# Mutational analysis of a minibinder designed against bacterial thioredoxin

Target, bacterial thioredoxin: MVLKFTDANFEDEVINSDMPVLVDFWAEWCGPCRMIAPIIERLAIDYLGQVKVGKLNVDENRETAIALGIMSIPTVMIFKDGKVLDTIIGYQPENVFREKIEKALKK

Starting binder: SRERREKYYQVIEAQMPVFERELREYRERRARGELPGPGEPQPIFADERVRENEEFFREHREQRARERRER

In silico complex, binder last:
Amino acid sequence: MVLKFTDANFEDEVINSDMPVLVDFWAEWCGPCRMIAPIIERLAIDYLGQVKVGKLNVDENRETAIALGIMSIPTVMIFKDGKVLDTIIGYQPENVFREKIEKALKK
Amino acid sequence: SRERREKYYQVIEAQMPVFERELREYRERRARGELPGPGEPQPIFADERVRENEEFFREHREQRARERRER
Repeated sequence: MVLKFTDANFEDEVINSDMPVLVDFWAEWCGPCRMIAPIIERLAIDYLGQVKVGKLNVDENRETAIALGIMSIPTVMIFKDGKVLDTIIGYQPENVFREKIEKALKK
Repeated sequence: SRERREKYYQVIEAQMPVFERELREYRERRARGELPGPGEPQPIFADERVRENEEFFREHREQRARERRER
């Protein structure tokens, strides 16, 4: 299941998470965001219990988007131990996301 | 509390150079008249919101410097 991250829960659910977190930054008007949505859903299933997978709507959660310097969507960030390990900007094929997740799990 | 926010502040500070690089690339593309294609990343804000982000990071930096002097 793809989790919902917000300004209210981002610090606790993402920054202070005990496992790696993949965050999909998106908005309703973003066509390319819909192209990666099925990829994000598959990753949430395949990595359940190993990686938290969730999304943050940048129109509804402006404080977090501004603080992280998000300039365009889709943007995906992978967090581990309160640090951004990787940032993926724009559409990428599923294997790119999997490679970066596997890198986060190895560290 | 201040201690709980320290980890969050460290994330913000680590994102500053990423933001600066992305902003530079954005401005260079706009100066060349390049527009994002339908499948490319879509900007989430207008130029005034770019200034808002710049102001946020400047104010964050000043706040952190002030806090260090008080310690």

All structures and binding outcomes described here are computer predictions, not measurements.

(1) Y9N leaves predicted binding about unchanged. Position 9, in the binder's first helix, makes no steady target contact as either tyrosine or asparagine, which probably explains the tolerance. Elsewhere, binder N53 gains a hydrogen bond to the backbone of target I66, and binder V11 loses touch with target I15. The starting binder remains the incumbent, the best design so far and the parent of the next.

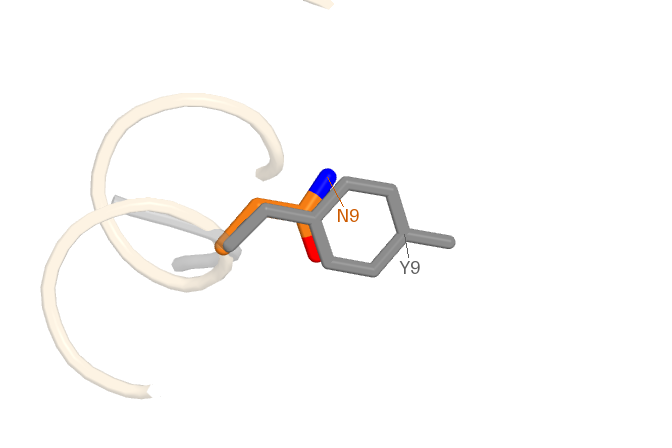
Y9N, with no target residue near enough to draw; in all close-ups the old side chain is gray, the new one orange and target residues blue. In every panel, a dashed line is a polar contact in that particular model; the description keeps to bonds found in a majority of the models.

(2) Q15I, P41T and F45Q together are predicted to impair binding, and the model cannot place the variant reliably. In the incumbent, Q15 of the first helix lies against target L68 and V84 and hydrogen-bonds to the L68 backbone, which an isoleucine side chain cannot do. In the second helix, P41 meets target I89 and G90, and F45 meets target M71. Both become more polar, so any of the three mutations could be responsible. None is kept.

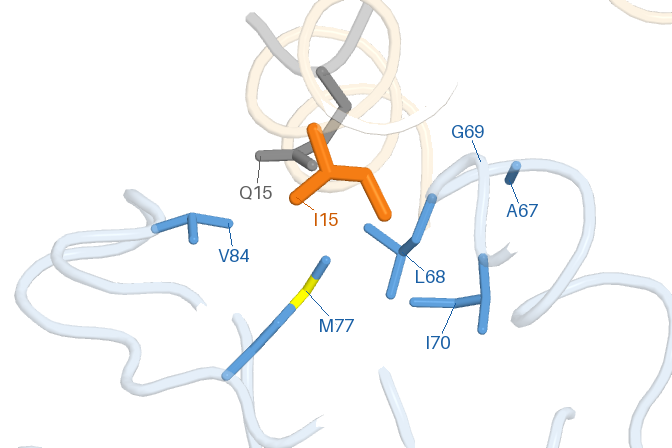
Q15I laid onto the earlier design's pose, with target residues including L68, M77 and V84.

(3) With N53S, predicted affinity increases. The asparagine, in the second helix, rests against I66 on a target helix, whereas the shorter serine only grazes it. Reduced contact does not itself explain a gain, but a small polar side chain may let the two helices sit together more comfortably. This design becomes the incumbent.

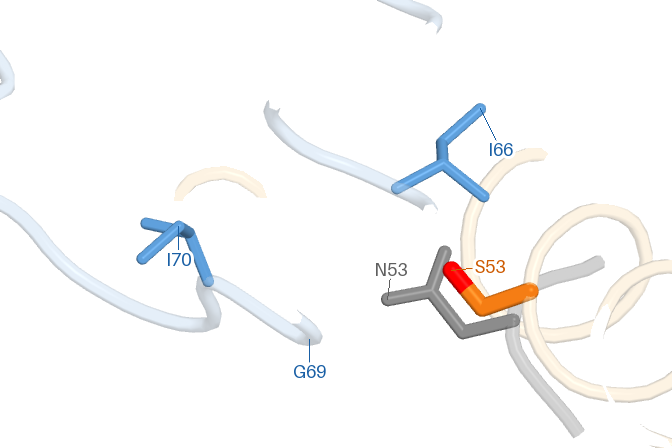
N53S beside target I66, G69 and I70.

(4) The design carrying Q15L, Y26L and F56L is less likely to bind, by the model, and has no dependable pose. Q15 again gives up the amide that bonds to the backbone of target L68. Y26, in the first helix, had covered target M71, and F56, in the second, target I66 and A67. Leucine keeps these two sites hydrophobic but may lack the reach and breadth of a ring. The effects cannot be separated, and the incumbent stands.

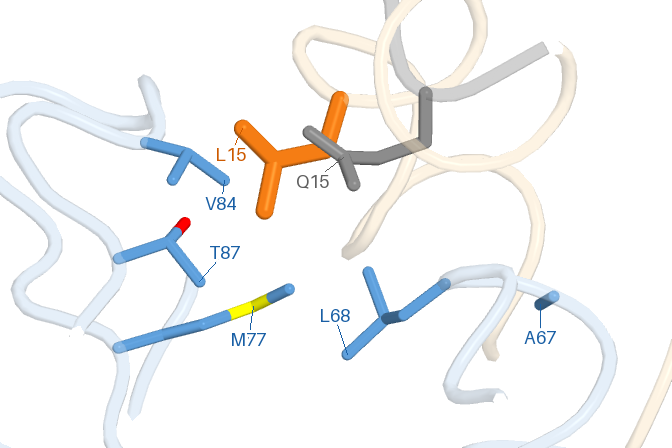
Q15L laid onto the earlier design's pose, with target residues including A67, L68 and V84.

(5) I12M, Q42M and F45I come out behind in the prediction, with the binder's placement uncertain. In the incumbent, I12 of the first helix touches target A67, and F45 brushes target M71. Q42 lies against target W29 and forms a backbone-to-backbone hydrogen bond with target I73. Methionine could in principle keep that bond, so the cause may lie in side-chain shape at any of these sites. All three mutations are dropped.

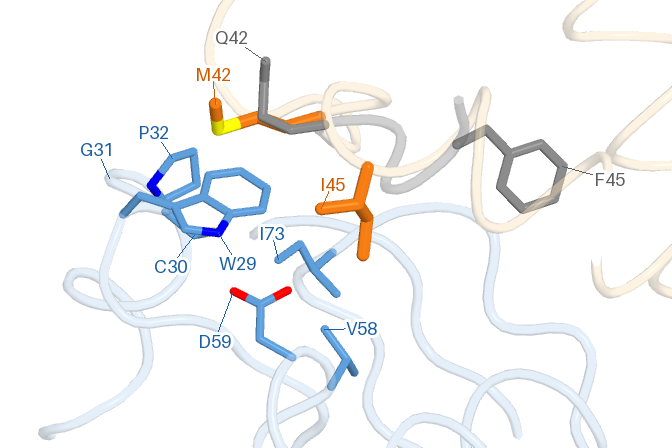
Q42M and F45I, with target residues including W29, P32, V58 and I73.

(6) L23M makes no appreciable difference to predicted affinity. Leucine and methionine both reach from the first helix to target M71, suggesting that either medium-sized hydrophobic side chain serves this loop residue. The incumbent keeps L23.

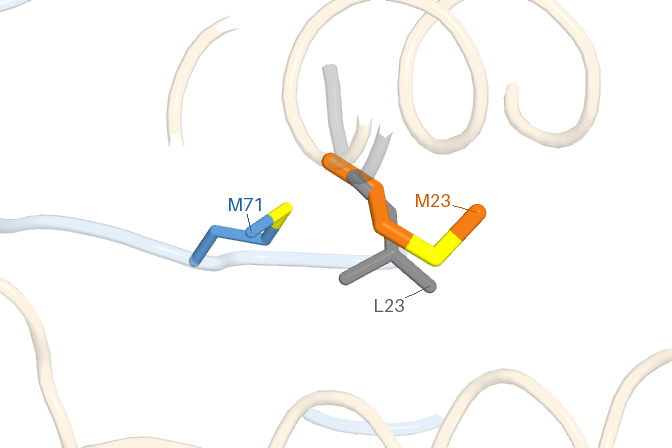
L23M beside target M71.

(7) R30L with E40A is predicted to improve binding. Position 30, in the first helix, has no steady target contact before or after, and position 40, in the binder's loop, only skims target P32 in either form. Binder F45 does gain a contact with target I70. Removing two long charged side chains may alter how the loop and second helix settle, but the direct contacts offer little explanation. Both mutations are carried forward.

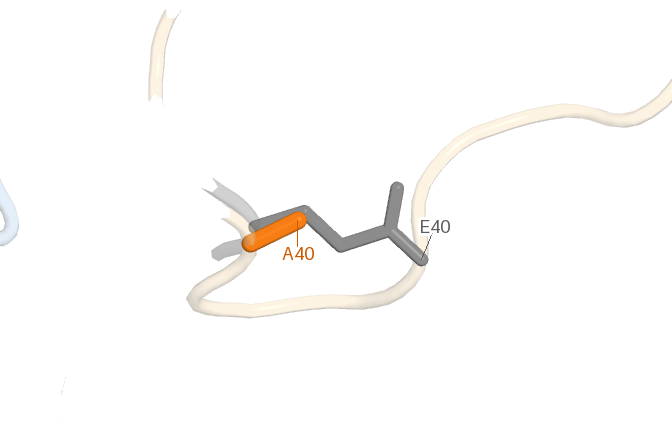
E40A, with no target residue close enough to be shown.

(8) On adding A14E and V50A, predicted affinity decreases sharply and no trustworthy pose emerges. Neither A14, in the first helix, nor V50, in the second, steadily touches the target in the incumbent, so its contacts do not account for the loss. The added charge or the reduced hydrophobic bulk might disturb the binder itself. The pair is discarded.

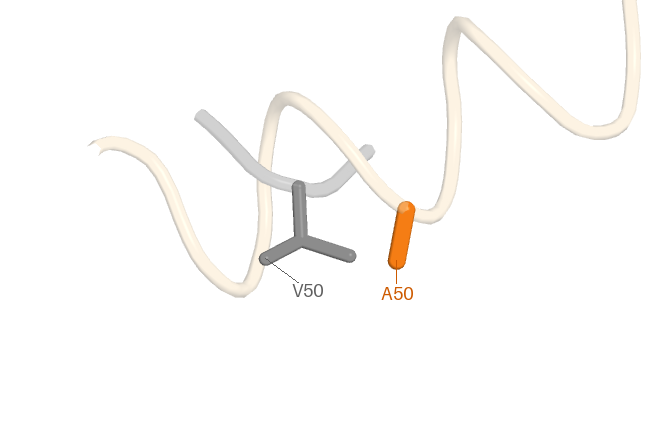
V50A, with no target residue within drawing range.

(9) A46V alone is predicted to be very harmful. This second-helix position has no steady target contact with either side chain, yet the whole pose shifts. Binder R4 and R5 lose their salt bridges to target D12 and E11, respectively, and binder Y8 leaves target E11. Both arginines now lie against target A67, and R4 also against target E63. Valine is bulkier and less suited to a helix than alanine, so a local distortion may spread to distant contacts. A46 is retained.

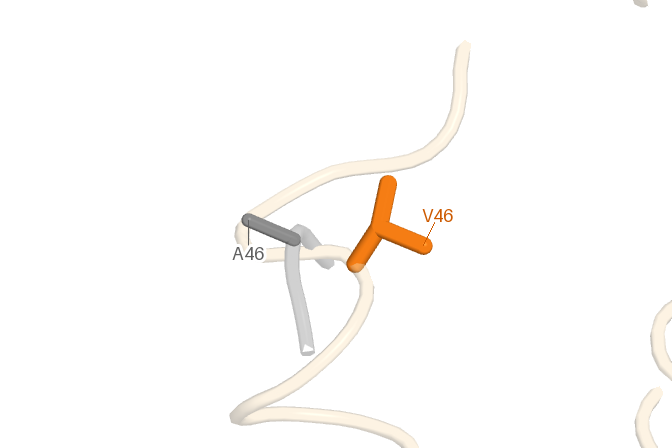
A46V, with no target residue near enough to appear.

(10) A14E, P43E and E62R together come out ahead in the prediction. Binder E14 lightly touches target K83, a complementary charge, while binder position 62, in the second helix, stays clear of the target. P43 had only grazed target W29, M71 and S72. E43 lies against target W29, C30 and P32 and forms a backbone-to-backbone hydrogen bond with target I73, perhaps helped by the backbone NH that proline lacks.

Nearby, binder A40 reaches target G90, and binder P41 gains contact with target P32 and a backbone bond with target Y91, although binder Q15 loses its bond to target L68. No single mutation can be credited, and all three enter the incumbent. Since A14E is acceptable here, V50A becomes the likelier culprit in design 8.

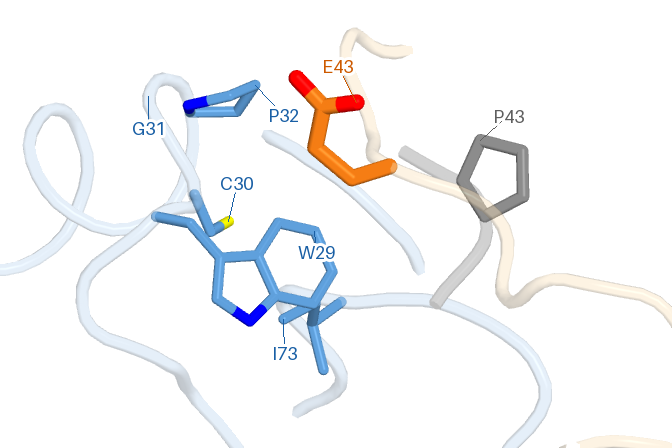
P43E, with the old binder laid onto the new pose, beside target residues including W29, C30, P32 and I73.

(11) V11E makes the binder far less likely to bind, by the model, which finds no convincing pose. The valine, in the first helix, sits against the hydrophobic side chain of target I15. A carboxylate in its place would probably shed water without finding a compensating partner. The incumbent keeps V11.

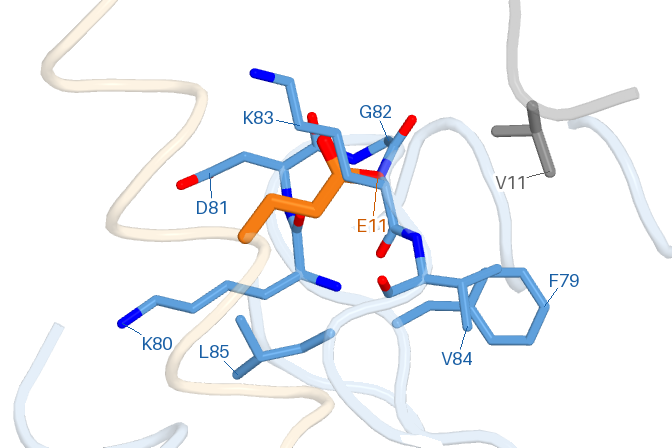
V11E laid onto the earlier design's pose, with target residues including F79, G82, K83 and V84.

(12) Predicted affinity increases with Y8L, G39D and E48R. Y8, in the first helix, touches target F10, E11 and I15. Leucine keeps the E11 and I15 contacts, so a ring seems unnecessary here. Neither loop position 39 nor second-helix position 48 steadily meets the target before or after, but the segment between them rearranges. Binder P41 and Q42 move against target W29, and Q42 hydrogen-bonds to the backbone of target I73, while the contacts that binder A40 and P41 gained in design 10 are lost. The gain belongs to the set as a whole, which is carried forward.

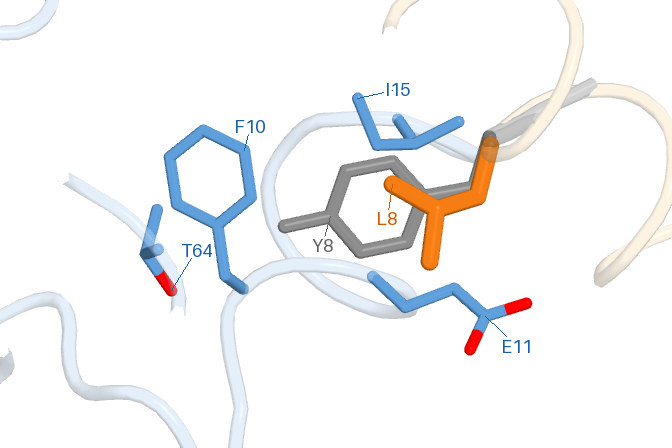
Y8L beside target F10, E11, I15 and T64.

(13) Y9N with A40D is predicted to be harmless but brings no benefit. Neither position has a lasting target contact in either form, consistent with both tolerating a small polar side chain. The incumbent is unchanged.

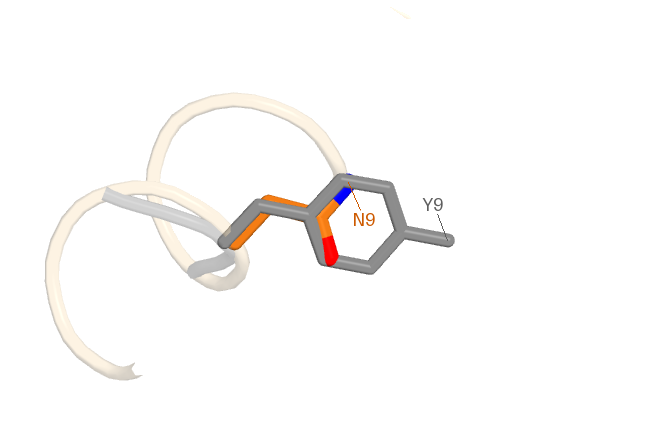
Y9N, with no target residue close enough to draw.

(14) V11L and F45Y are predicted to impair binding. In the incumbent, F45 now lies among target W29, V58, I70, M71, S72 and I73, the site that I44 occupies in the starting binder. Tyrosine keeps W29, V58 and M71 and hydrogen-bonds to the I70 backbone, but loses S72 and I73. Its hydroxyl may fit poorly in this largely hydrophobic site.

Binder L11 extends beyond target I15 to L68 and F79, and new contacts form elsewhere, including a salt bridge from binder E14 to target K83. However, binder L8 parts from target E11, and binder I12 from target A67. Either enlargement may unseat its neighbors, and neither is kept.

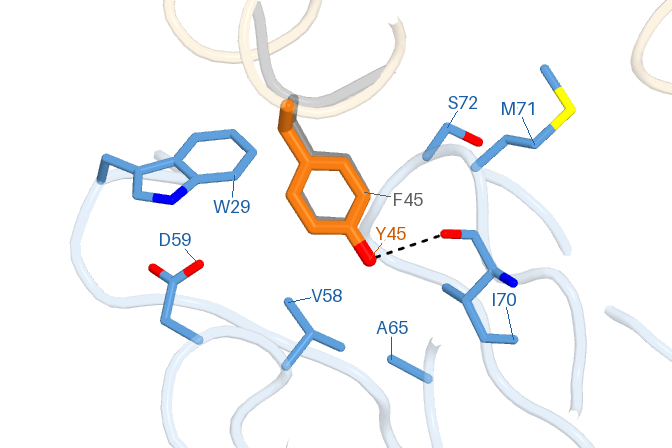
F45Y among target residues including W29, V58, I70 and M71.

(15) Y9N, A46V and V50A fall far behind in the prediction. Position 9 stays away from the target, and position 46 just reaches target M71 as either residue. V50 now rests against M71, a contact that alanine largely gives up. The pose shifts, separating binder P41 from target W29 and binder F45 from target M71, and breaking the bond from binder Q42 to target I73. Y9N has been neutral before, so suspicion falls on the two second-helix mutations. The incumbent stands.

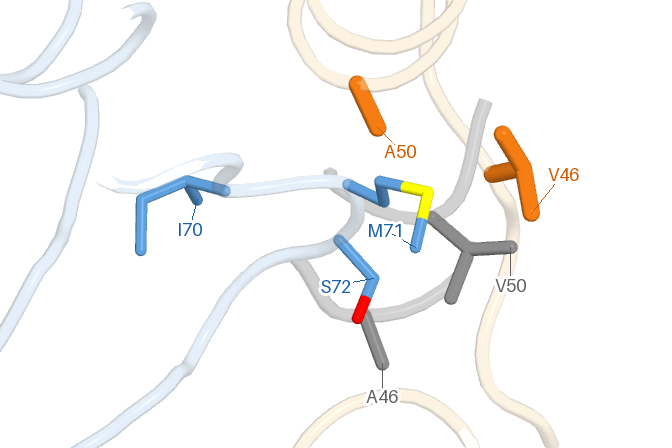
V50A and A46V, with the old binder laid onto the new pose, beside target I70, M71 and S72.

(16) With D39G, S53M and F57I, predicted affinity decreases steeply and the pose is unresolved. D39 has no steady target contact, though reverting to glycine may loosen the loop. In this incumbent, S53 hydrogen-bonds to the backbone of target I66, and methionine replaces its hydroxyl with a long nonpolar chain. F57, further along the second helix, covers target A67 and G69, a surface that may suit a flat ring better than branched isoleucine. Each is a plausible cause, and all are set aside.

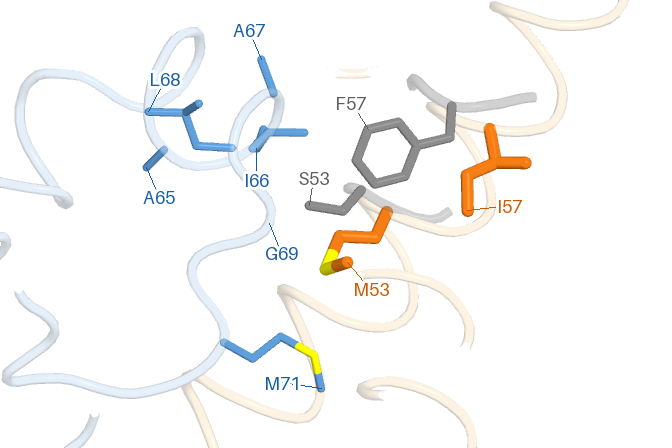
S53M and F57I, with target residues including I66, A67, G69 and M71.

(17) The combination of E14A, A46L and S53N is predicted to be strongly harmful. Position 14 loses its faint contact with target K83. Where A46 only brushed target M71, leucine reaches W29, M71 and I73 and bonds backbone to backbone with M71. Binder N53 touches target I66 and G69 and hydrogen-bonds to the I70 backbone rather than that of I66.

Binder Q15 regains its bond to target L68, and binder R49 forms a salt bridge with target D59. Yet binder P41 and Q42 both leave target W29, and Q42 loses its bond to target I73. L46 may be displacing them, although the two reversions could also contribute. The design is not adopted.

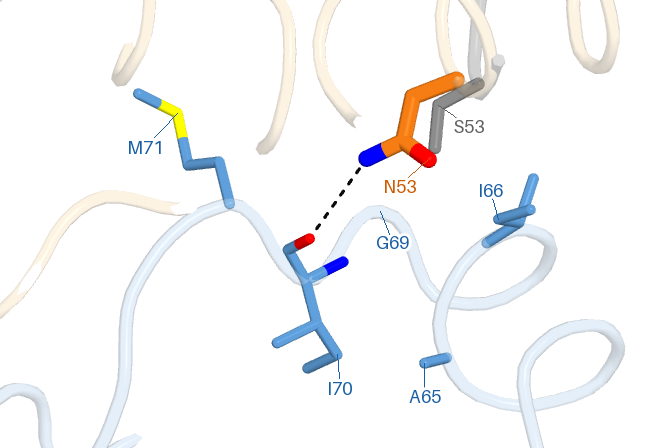
S53N beside target residues including I66, G69 and I70.

(18) A46V, alone on the current incumbent, is predicted to impair binding severely. Valine makes fuller contact with target M71 than alanine does, but binder Q42 loses both its contact with target W29 and its bond to the target I73 backbone. As in design 9, extra bulk here appears to cost interactions elsewhere. A46 stays.

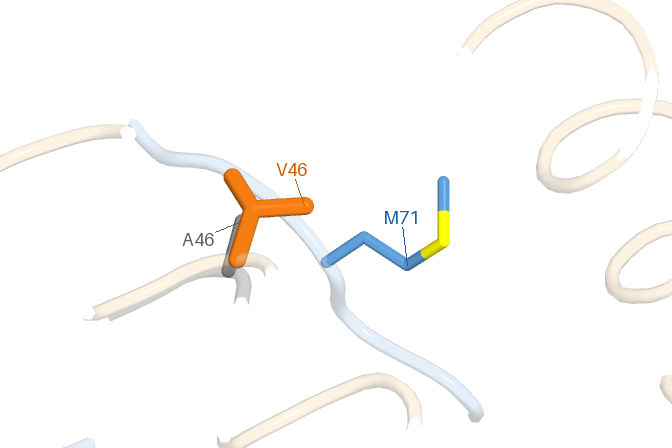
A46V beside target M71.

Design 12 is the best overall. It carries Y8L, A14E, R30L, G39D, E40A, P43E, E48R, N53S and E62R, has a confidently modelled interface, and is far more likely to bind than the starting binder, by the model.

Final binder: SRERREKLYQVIEEQMPVFERELREYRERLARGELPGPDAPQEIFADRRVRESEEFFREHRRQRARERRER

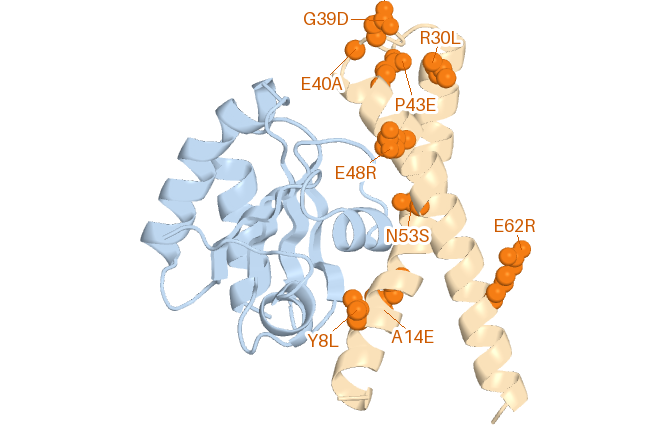
The whole final complex, with the target pale blue, the binder pale orange and side chains that differ from the start as orange spheres.

The predictions favor a binder that covers the target's hydrophobic surface around W29 and I70 to I73. Binder F45 occupies this site, with P41 and Q42 against target W29 and Q42 bonded to the target I73 backbone. Binder F19, L23, Y26 and V50 surround target M71, and methionine serves as well as leucine at 23. Along target I66 to G69, the favored arrangement has aromatic rings at binder 56 and 57, a small polar serine at 53, isoleucine at 12 and glutamine at 15. Apart from L23M and N53S, mutations at these positions come only in combinations, so the individual preferences are tentative.

Target I15 is best met by aliphatic side chains at binder 8 and 11. Complementary charges border the interface, pairing binder R4 with target D12 and binder E52 with target R62, though neither binder residue is varied here. Binder position 9 tolerates asparagine as readily as tyrosine.

The clearest things to avoid are a negative charge at binder 11 and valine in place of alanine at 46. Designs with leucine at 46, alanine at 50, or a replacement for F45 also fare worse in the predictions. Above all, the model disfavors added contacts that come at the expense of the binder's hold on target W29 and the I73 backbone.